Interviewer: The target is a bacterial RidA family protein: MLDPKSVPLSPAIAAGDFLFLSGQIAFGPDGAMAGDDIASQTHQVFRNIQAVLATHGATLENVVNATVYLTDPEDFAAFNTVYADYFPGTPPARTTVIAGLLAGARVELTVIARQSSKDTASGPGM

The starting binder is a nanobody: QVQLVESGGGLVQPGRSLRLSCAASGYLLSLSGTAWYRQAPGKQRELVASIIRSGITYYADSVKGRFTISRDNGKNTVYLQMNSLKPEDTAVYYCNVVAKDYWGQGTQVTVSS

Structure prediction before any mutation:
């Protein structure tokens, strides 16, 4: 049984100005995979990333690096079209590769966000 | 202040149609993708359809061929045309701006005979 809460990892770790997130797959709040198509899973992965970032006062605008793992190269175009909407400004630096993934995931995404000590002021969307 | 207001829900018989609207204020829907989600009692919120900035659309398998998402940038509104409705479509439907994670309060759709 793959349960992200039962594995030895932190959702995020701060180091200097940077926040390192663990990879996210498309588990929804009930622990079930959010659909079996790439668009549904990409949306859920971003919802999960946004939730982790928010616990540190960060948003997707803070993301400077993204590593994308896809299981199927035929998903690349559809993944990118959904992905682009989460970064309407300048997108982060990115690596995308094909890899085997756990739990029926079609996509896994990890990000690095940047927050300086000056940027840690409270409030949503900082 | 950003607001998303869903409307157009109601009680309908199976096989009928409804058109949902999501009107936005304080944010231009052309700047990011918009998605419709739905939540039935006791279930997690699930993606129904999305329209990205470029206008390309995606649909959950359970609604493909029956539902159509569209956007009117002049009215700052996104629509969900729901045809051939089934009891399984019964849920609260929510509009979402994906980049900012903005949500409306939802509109109820009930499909029953």
């Amino acid at each position: 049984m793959l349960d992200p809460k039962s594995v030895p990892l932190s959702p995020a770790i701060a180091a200097g100005d940077f926040l390192f997130l663990s990879g996210q797959i498309a588990f929804g709040p009930d622990g079930a995979m959010a659909g079996d198509d790439i668009a549904s899973q990409t949306h859920q992965v971003f919802r999960n990333i946004q939730a982790v970032l928010a616990t540190h006062g960060a948003t997707l605008e803070n993301v400077v690096n993204a590593t994308v793992y896809l299981t199927d190269p035929e998903d690349f175009a559809a993944f990118n079209t959904v992905y682009a909407d989460y970064f309407p400004g300048t997108p982060p630096a990115r690596t995308t590769v094909i890899a085997g993934l756990l739990a029926g995931a079609r996509v896994e995404l990890t990000v690095i966000a940047r927050q300086s000590s000056k940027d840690t002021a409270s409030g949503p969307g900082m | 202040q950003v607001q998303l207001v869903e409307s157009g829900g109601g009680l309908v018989q199976p096989g009928r149609s409804l058109r949902l609207s999501c009107a936005a204020s304080g944010y231009l829907l052309s700047l990011s993708g918009t998605a419709w989600y739905r939540q039935a009692p006791g279930k997690q919120r699930e993606l129904v359809a999305s329209i990205i900035r470029s206008g390309i659309t995606y649909y959950a398998d359970s609604v493909k061929g029956r539902f159509t998402i569209s956007r009117d940038n002049g009215k700052n509104t996104v629509y969900l045309q729901m045809n051939s409705l089934k009891p399984e479509d019964t849920a609260v439907y929510y509009c979402n701006v994906v980049a900012k994670d903005y949500w409306g309060q939802g509109t109820q759709v009930t499909v029953s005979s």

Where do they meet?

Designer: Mainly along the target's helices, around His43, Arg47, Gln50 and Thr81 to Tyr86, with neighbouring loops. All three nanobody binding loops, the CDRs, take part, as does its framework. Numbering is sequential along each chain, not an antibody scheme. Every structure and effect here comes from prediction, with no binding measured.

Interviewer: The first step combines serine 32 to asparagine, isoleucine 51 to methionine, valine 98 to phenylalanine and lysine 100 to arginine. Is the effect on affinity positive, negative or null?

Designer: Negative, as predicted, with no reliable binding arrangement. Originally, binder Ser32 hydrogen-bonds to the target's Asp85 backbone, Val98 rests against target Asp85 and Tyr86, and Lys100 forms a salt bridge with target Glu61. No single substitution can be blamed. The starting design remains the current lead.

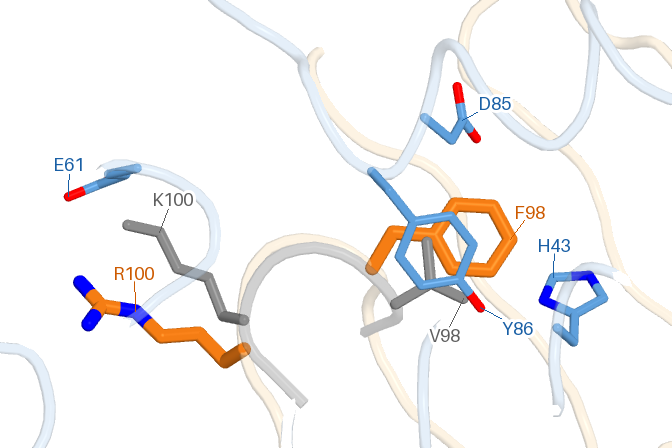
Valine 98 to phenylalanine and lysine 100 to arginine, overlaid on the earlier pose, with old side chains gray, new ones orange, and target His43, Glu61, Asp85 and Tyr86 blue. These views use one predicted model apiece and draw its polar contacts as dashes; the description keeps to bonds found in a majority of the models.

Interviewer: If I introduce arginine 53 to histidine, what happens to binding?

Designer: Predicted binding stays about level, so the lead stands. This CDR2 position keeps its backbone hydrogen bond to target Asp85. Histidine gives up arginine's contacts with target Pro88 but touches and hydrogen-bonds to Asp85, apparently an even trade.

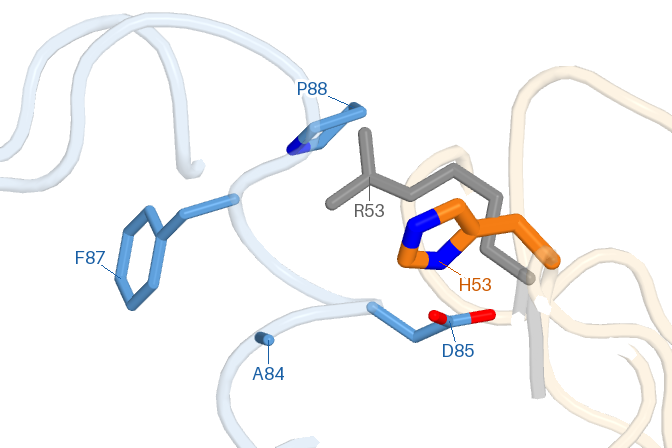
Arginine 53 to histidine, beside target Asp85 and Pro88.

Interviewer: Would arginine 53 to leucine leave binding unaffected?

Designer: No, it is expected to drop, and the placement becomes uncertain. Unlike arginine and histidine, leucine has no side-chain hydrogen bond donor, which may matter beside the target's acidic Asp85.

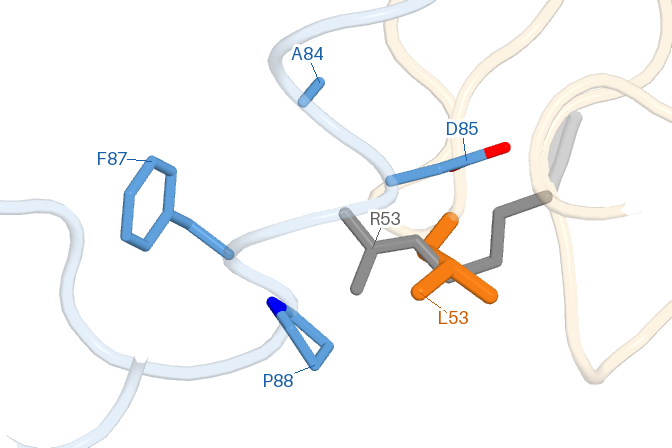
Arginine 53 to leucine, beside target Asp85 and Pro88.

Interviewer: Tell me plainly whether tyrosine 58 to phenylalanine helps or harms.

Designer: It helps predicted binding and becomes the current lead. The CDR2 ring keeps its contact with target Ala39 and adds Val82, perhaps settling against those nonpolar side chains more easily without its hydroxyl. Binder Arg53 also nestles against target Asp85 while losing its hydrogen bond to the Pro88 backbone.

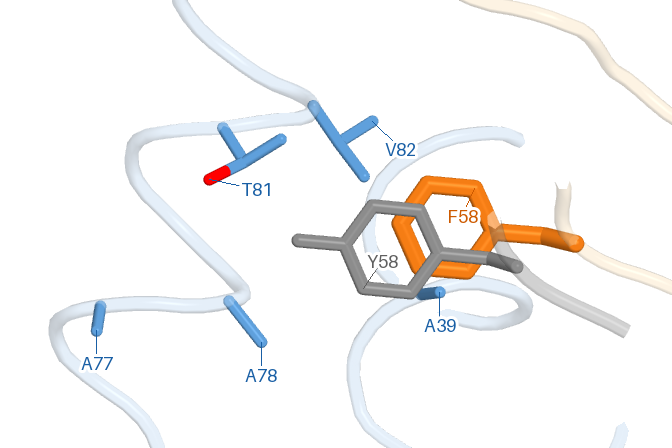
Tyrosine 58 to phenylalanine, near target Ala39, Thr81 and Val82.

Interviewer: Does serine 50 to phenylalanine make it bind better?

Designer: No, modelled binding is worse. This CDR2 serine hydrogen-bonds to target His43. Phenylalanine touches His43 and Val82 but cannot make that bond. Binder Tyr37 takes up a bond to His43 while leaving target Arg47, and binder Asp101 leaves target Gln50, so the ring seems to disturb the wider fit.

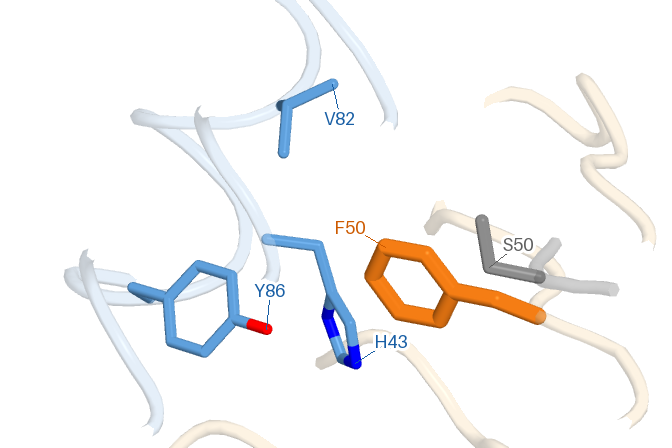
Serine 50 to phenylalanine, near target His43, Val82 and Tyr86.

Interviewer: Is the effect of alanine 99 to glycine positive, negative or null?

Designer: Strongly negative in the prediction, with no dependable pose. This CDR3 alanine lies against target Tyr86 and Pro88. Glycine removes its methyl group and makes the backbone more flexible, and either could unsettle the loop.

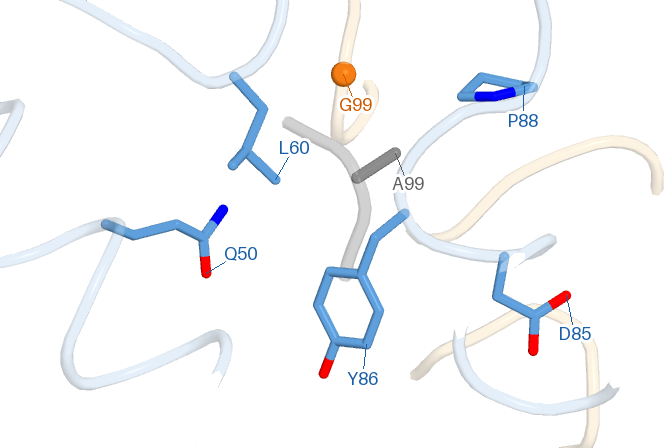
Alanine 99 to glycine, near target Gln50, Tyr86 and Pro88.

Interviewer: What happens with serine 50 to threonine?

Designer: Predicted binding falls sharply, and no convincing complex emerges. Threonine retains a hydroxyl, so that alone is insufficient beside target His43. Branching near the backbone may be the trouble. Size cannot be the whole explanation, since the larger phenylalanine still docks.

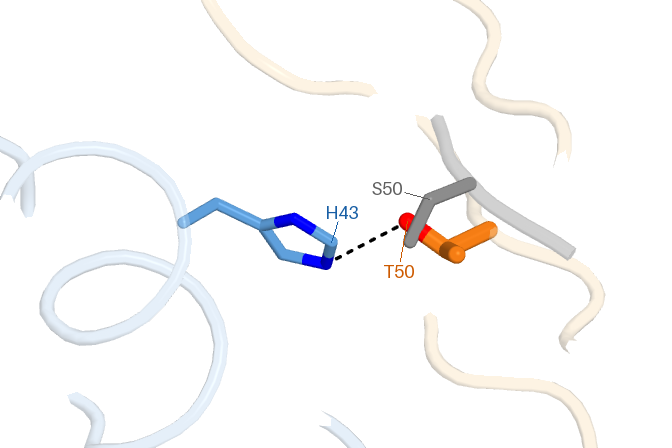
Serine 50 to threonine, beside target His43.

Interviewer: Would alanine 99 to valine leave binding unaffected?

Designer: No, computed binding drops. Valine still meets target Tyr86 and Pro88, but binder Ser32 loses its hydrogen bond to the target's Asp85 backbone. Taken with glycine, this suggests a space sized for a methyl group.

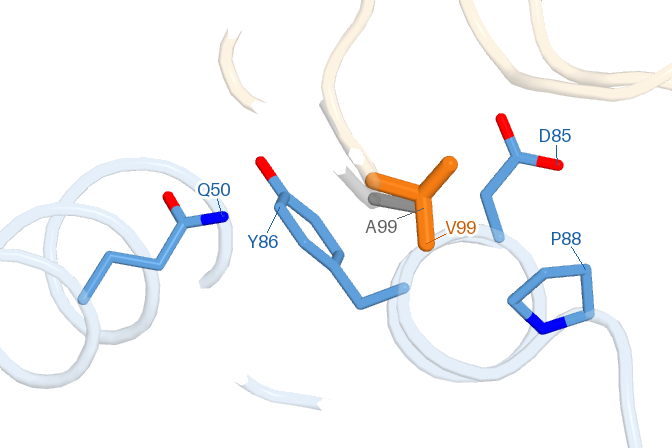
Alanine 99 to valine, near target Asp85, Tyr86 and Pro88.

Interviewer: Does aspartate 101 to asparagine help or harm?

Designer: It harms predicted binding. Both CDR3 side chains touch target Gln50. Binder Ala99 gains a backbone hydrogen bond to Gln50, and binder Arg53 switches its bond from the target's Ala84 backbone to that of Pro88. Those contacts don't explain the decline, though losing a negative charge near target Arg47 might.

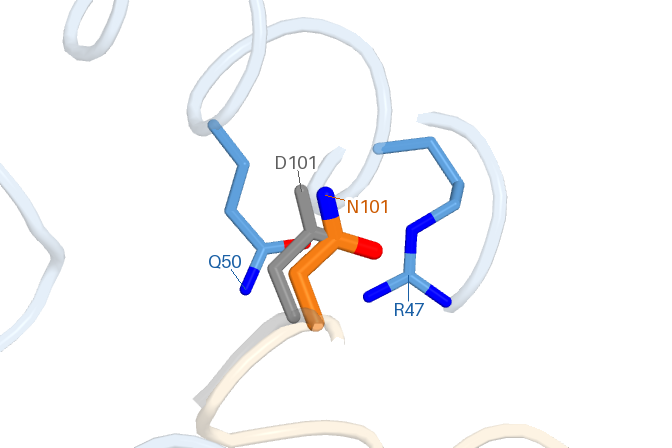
Aspartate 101 to asparagine, beside target Arg47 and Gln50.

Interviewer: Does isoleucine 51 to glutamate improve binding?

Designer: No, it is predicted to weaken. Either residue only grazes target Asp85. Binder Ser32 loses its bond to the Asp85 backbone, while binder Gln44 gains one to the target's Ala32 backbone. The effect looks indirect, perhaps because a charge displaces a hydrophobic side chain supporting CDR2.

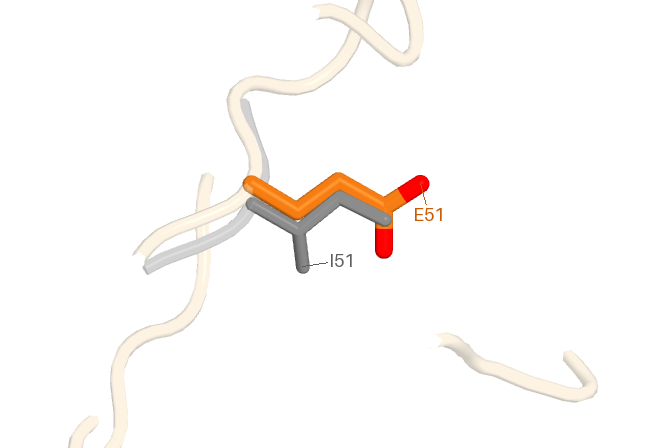
Isoleucine 51 to glutamate, with no target residue close enough to draw.

Interviewer: Take leucine 31 to phenylalanine, isoleucine 52 to asparagine, valine 98 to proline and alanine 99 to proline together. Positive, negative or null?

Designer: Heavily negative by prediction, leaving the docking unresolved. In the lead, binder Ile52 leans on target Thr81 and Asp85, and Val98 bonds through its backbone to target Gln50. Proline restricts the backbone and lacks an amide hydrogen, so it could distort CDR3, but the substitutions cannot be judged separately.

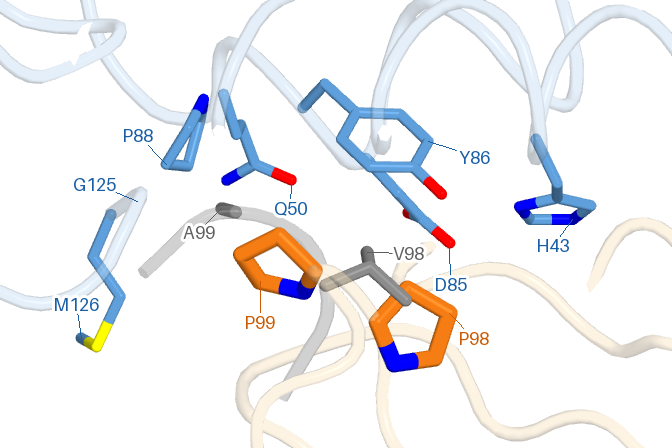
Valine 98 to proline and alanine 99 to proline, near target Gln50, Tyr86 and Pro88.

Interviewer: What happens if one step combines serine 32 to phenylalanine, glycine 33 to leucine, lysine 100 to isoleucine and aspartate 101 to alanine?

Designer: Expected binding decreases steeply, without a trustworthy pose. Bulky groups arrive where CDR1 hydrogen-bonds to target Asp85, and CDR3 loses the charges facing target Glu61 and Arg47. Any of these could contribute.

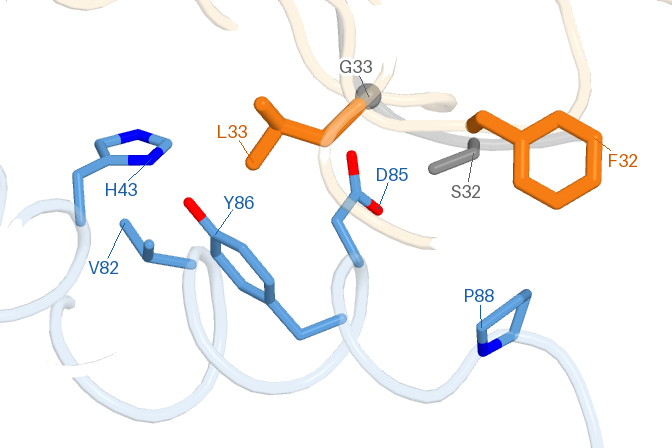
Serine 32 to phenylalanine and glycine 33 to leucine, overlaid on the earlier pose near target Asp85 and Tyr86.

Interviewer: Would isoleucine 52 to leucine leave binding unaffected?

Designer: No, predicted binding rises greatly, and this joins Phe58 in the current lead. Leucine keeps the contacts with target Thr81 and Asp85 and reaches Val82. It is the same size but branches farther from the backbone, which may fit this helix better. An unfavorable approach between binder Asp61 and target Asp36 also disappears.

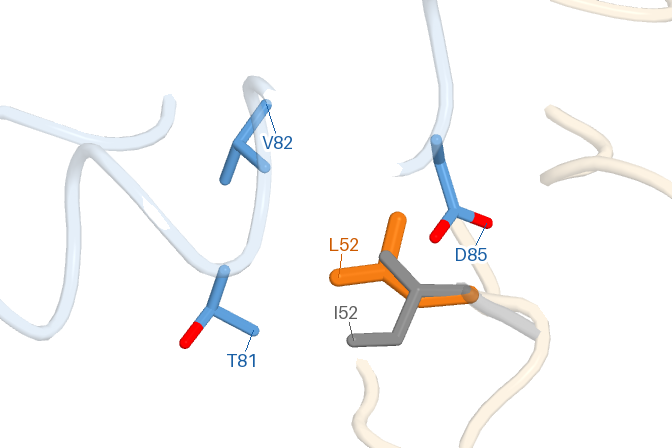
Isoleucine 52 to leucine, against target Thr81, Val82 and Asp85.

Interviewer: Do glycine 33 to tyrosine, serine 50 to glycine, arginine 53 to tryptophan and phenylalanine 58 to alanine together help or harm?

Designer: They harm predicted binding badly, and no credible arrangement remains. Gone are the hydroxyl bonding to target His43, the arginine that now forms a salt bridge with target Asp85, and the ring against target Ala39 and Val82. Tyrosine may also crowd Asp85. Their individual shares are unknown.

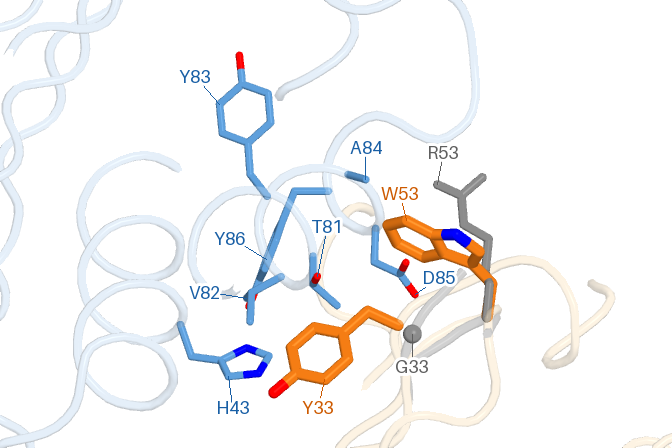
Glycine 33 to tyrosine and arginine 53 to tryptophan, overlaid on the earlier pose near target Val82, Ala84 and Asp85.

Interviewer: Do serine 32 to threonine, glycine 55 to aspartate, phenylalanine 58 to histidine and valine 98 to methionine together improve binding?

Designer: Yes, modelled binding goes up, and all are carried into the current lead. Binder Thr32 preserves the bond to the target's Asp85 backbone, while Asp55 makes no lasting contact. Binder His58 keeps target Ala39 and exchanges Val82 for a hydrogen bond to Ser40. The longer Met98 retains valine's contacts and reaches target His43. Binder Asp101 gains a salt bridge with target Arg47, although binder Asp61 again nears target Asp36. The credit belongs to the combination.

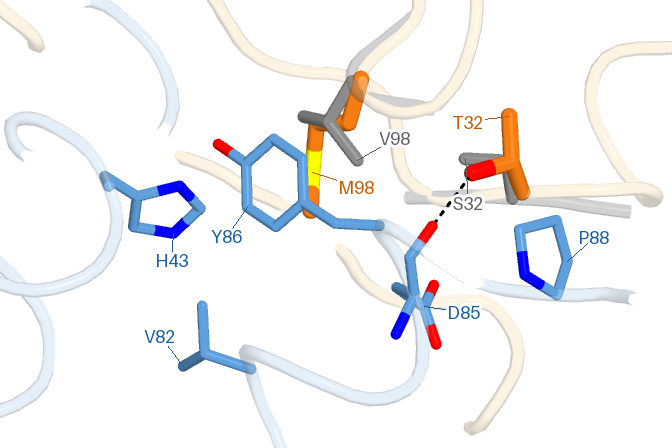
Serine 32 to threonine and valine 98 to methionine, near target His43, Asp85 and Tyr86.

Interviewer: Is the effect of arginine 53 to phenylalanine positive, negative or null?

Designer: Severely negative in the prediction, with the placement in doubt. Phenylalanine can reproduce neither arginine's salt bridge to target Asp85 nor its hydrogen bond to the Ala84 backbone. Since histidine is tolerated and leucine is not, polarity seems to matter more than having a ring.

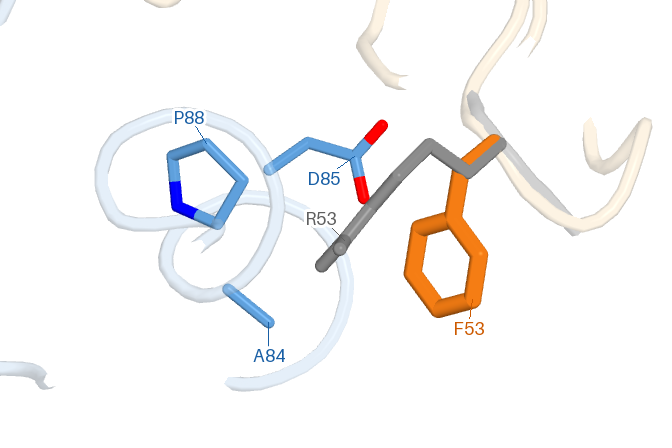
Arginine 53 to phenylalanine, overlaid on the earlier pose beside target Ala84, Asp85 and Pro88.

Interviewer: Which design comes out best overall?

Designer: The one carrying Thr32, Leu52, Asp55, His58 and Met98, with a confidently modelled interface and far better predicted binding than the start: QVQLVESGGGLVQPGRSLRLSCAASGYLLSLTGTAWYRQAPGKQRELVASILRSDITHYADSVKGRFTISRDNGKNTVYLQMNSLKPEDTAVYYCNVMAKDYWGQGTQVTVSS

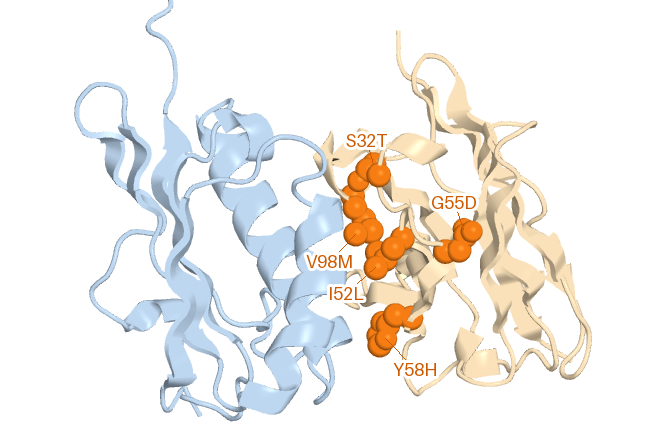
The final complex, with the target pale blue, the binder pale orange and side chains differing from the start as orange spheres.

Interviewer: So what does this target want from a binder?

Designer: The predictions favor a close fit around target Asp85, held by hydrogen bonds from binder positions 32, 33 and 53. The best design has small residues at 32 and 33, and 53 prefers a polar donor, arginine or histidine.

On the binder, they also favor leucine at 52 against the target's Thr81 helix, serine at 50 for target His43, and alanine at 99 against target Tyr86 and Pro88. Position 58 suits a ring without tyrosine's hydroxyl beside target Ala39, though support for His58, like Met98, comes only from a combination. Binder Lys100 and Asp101 complement target Glu61 and Arg47.

The predictions disfavor nonpolar replacements at 53, threonine or phenylalanine at 50, shrinking or enlarging 99, glutamate at 51, and neutralizing 101.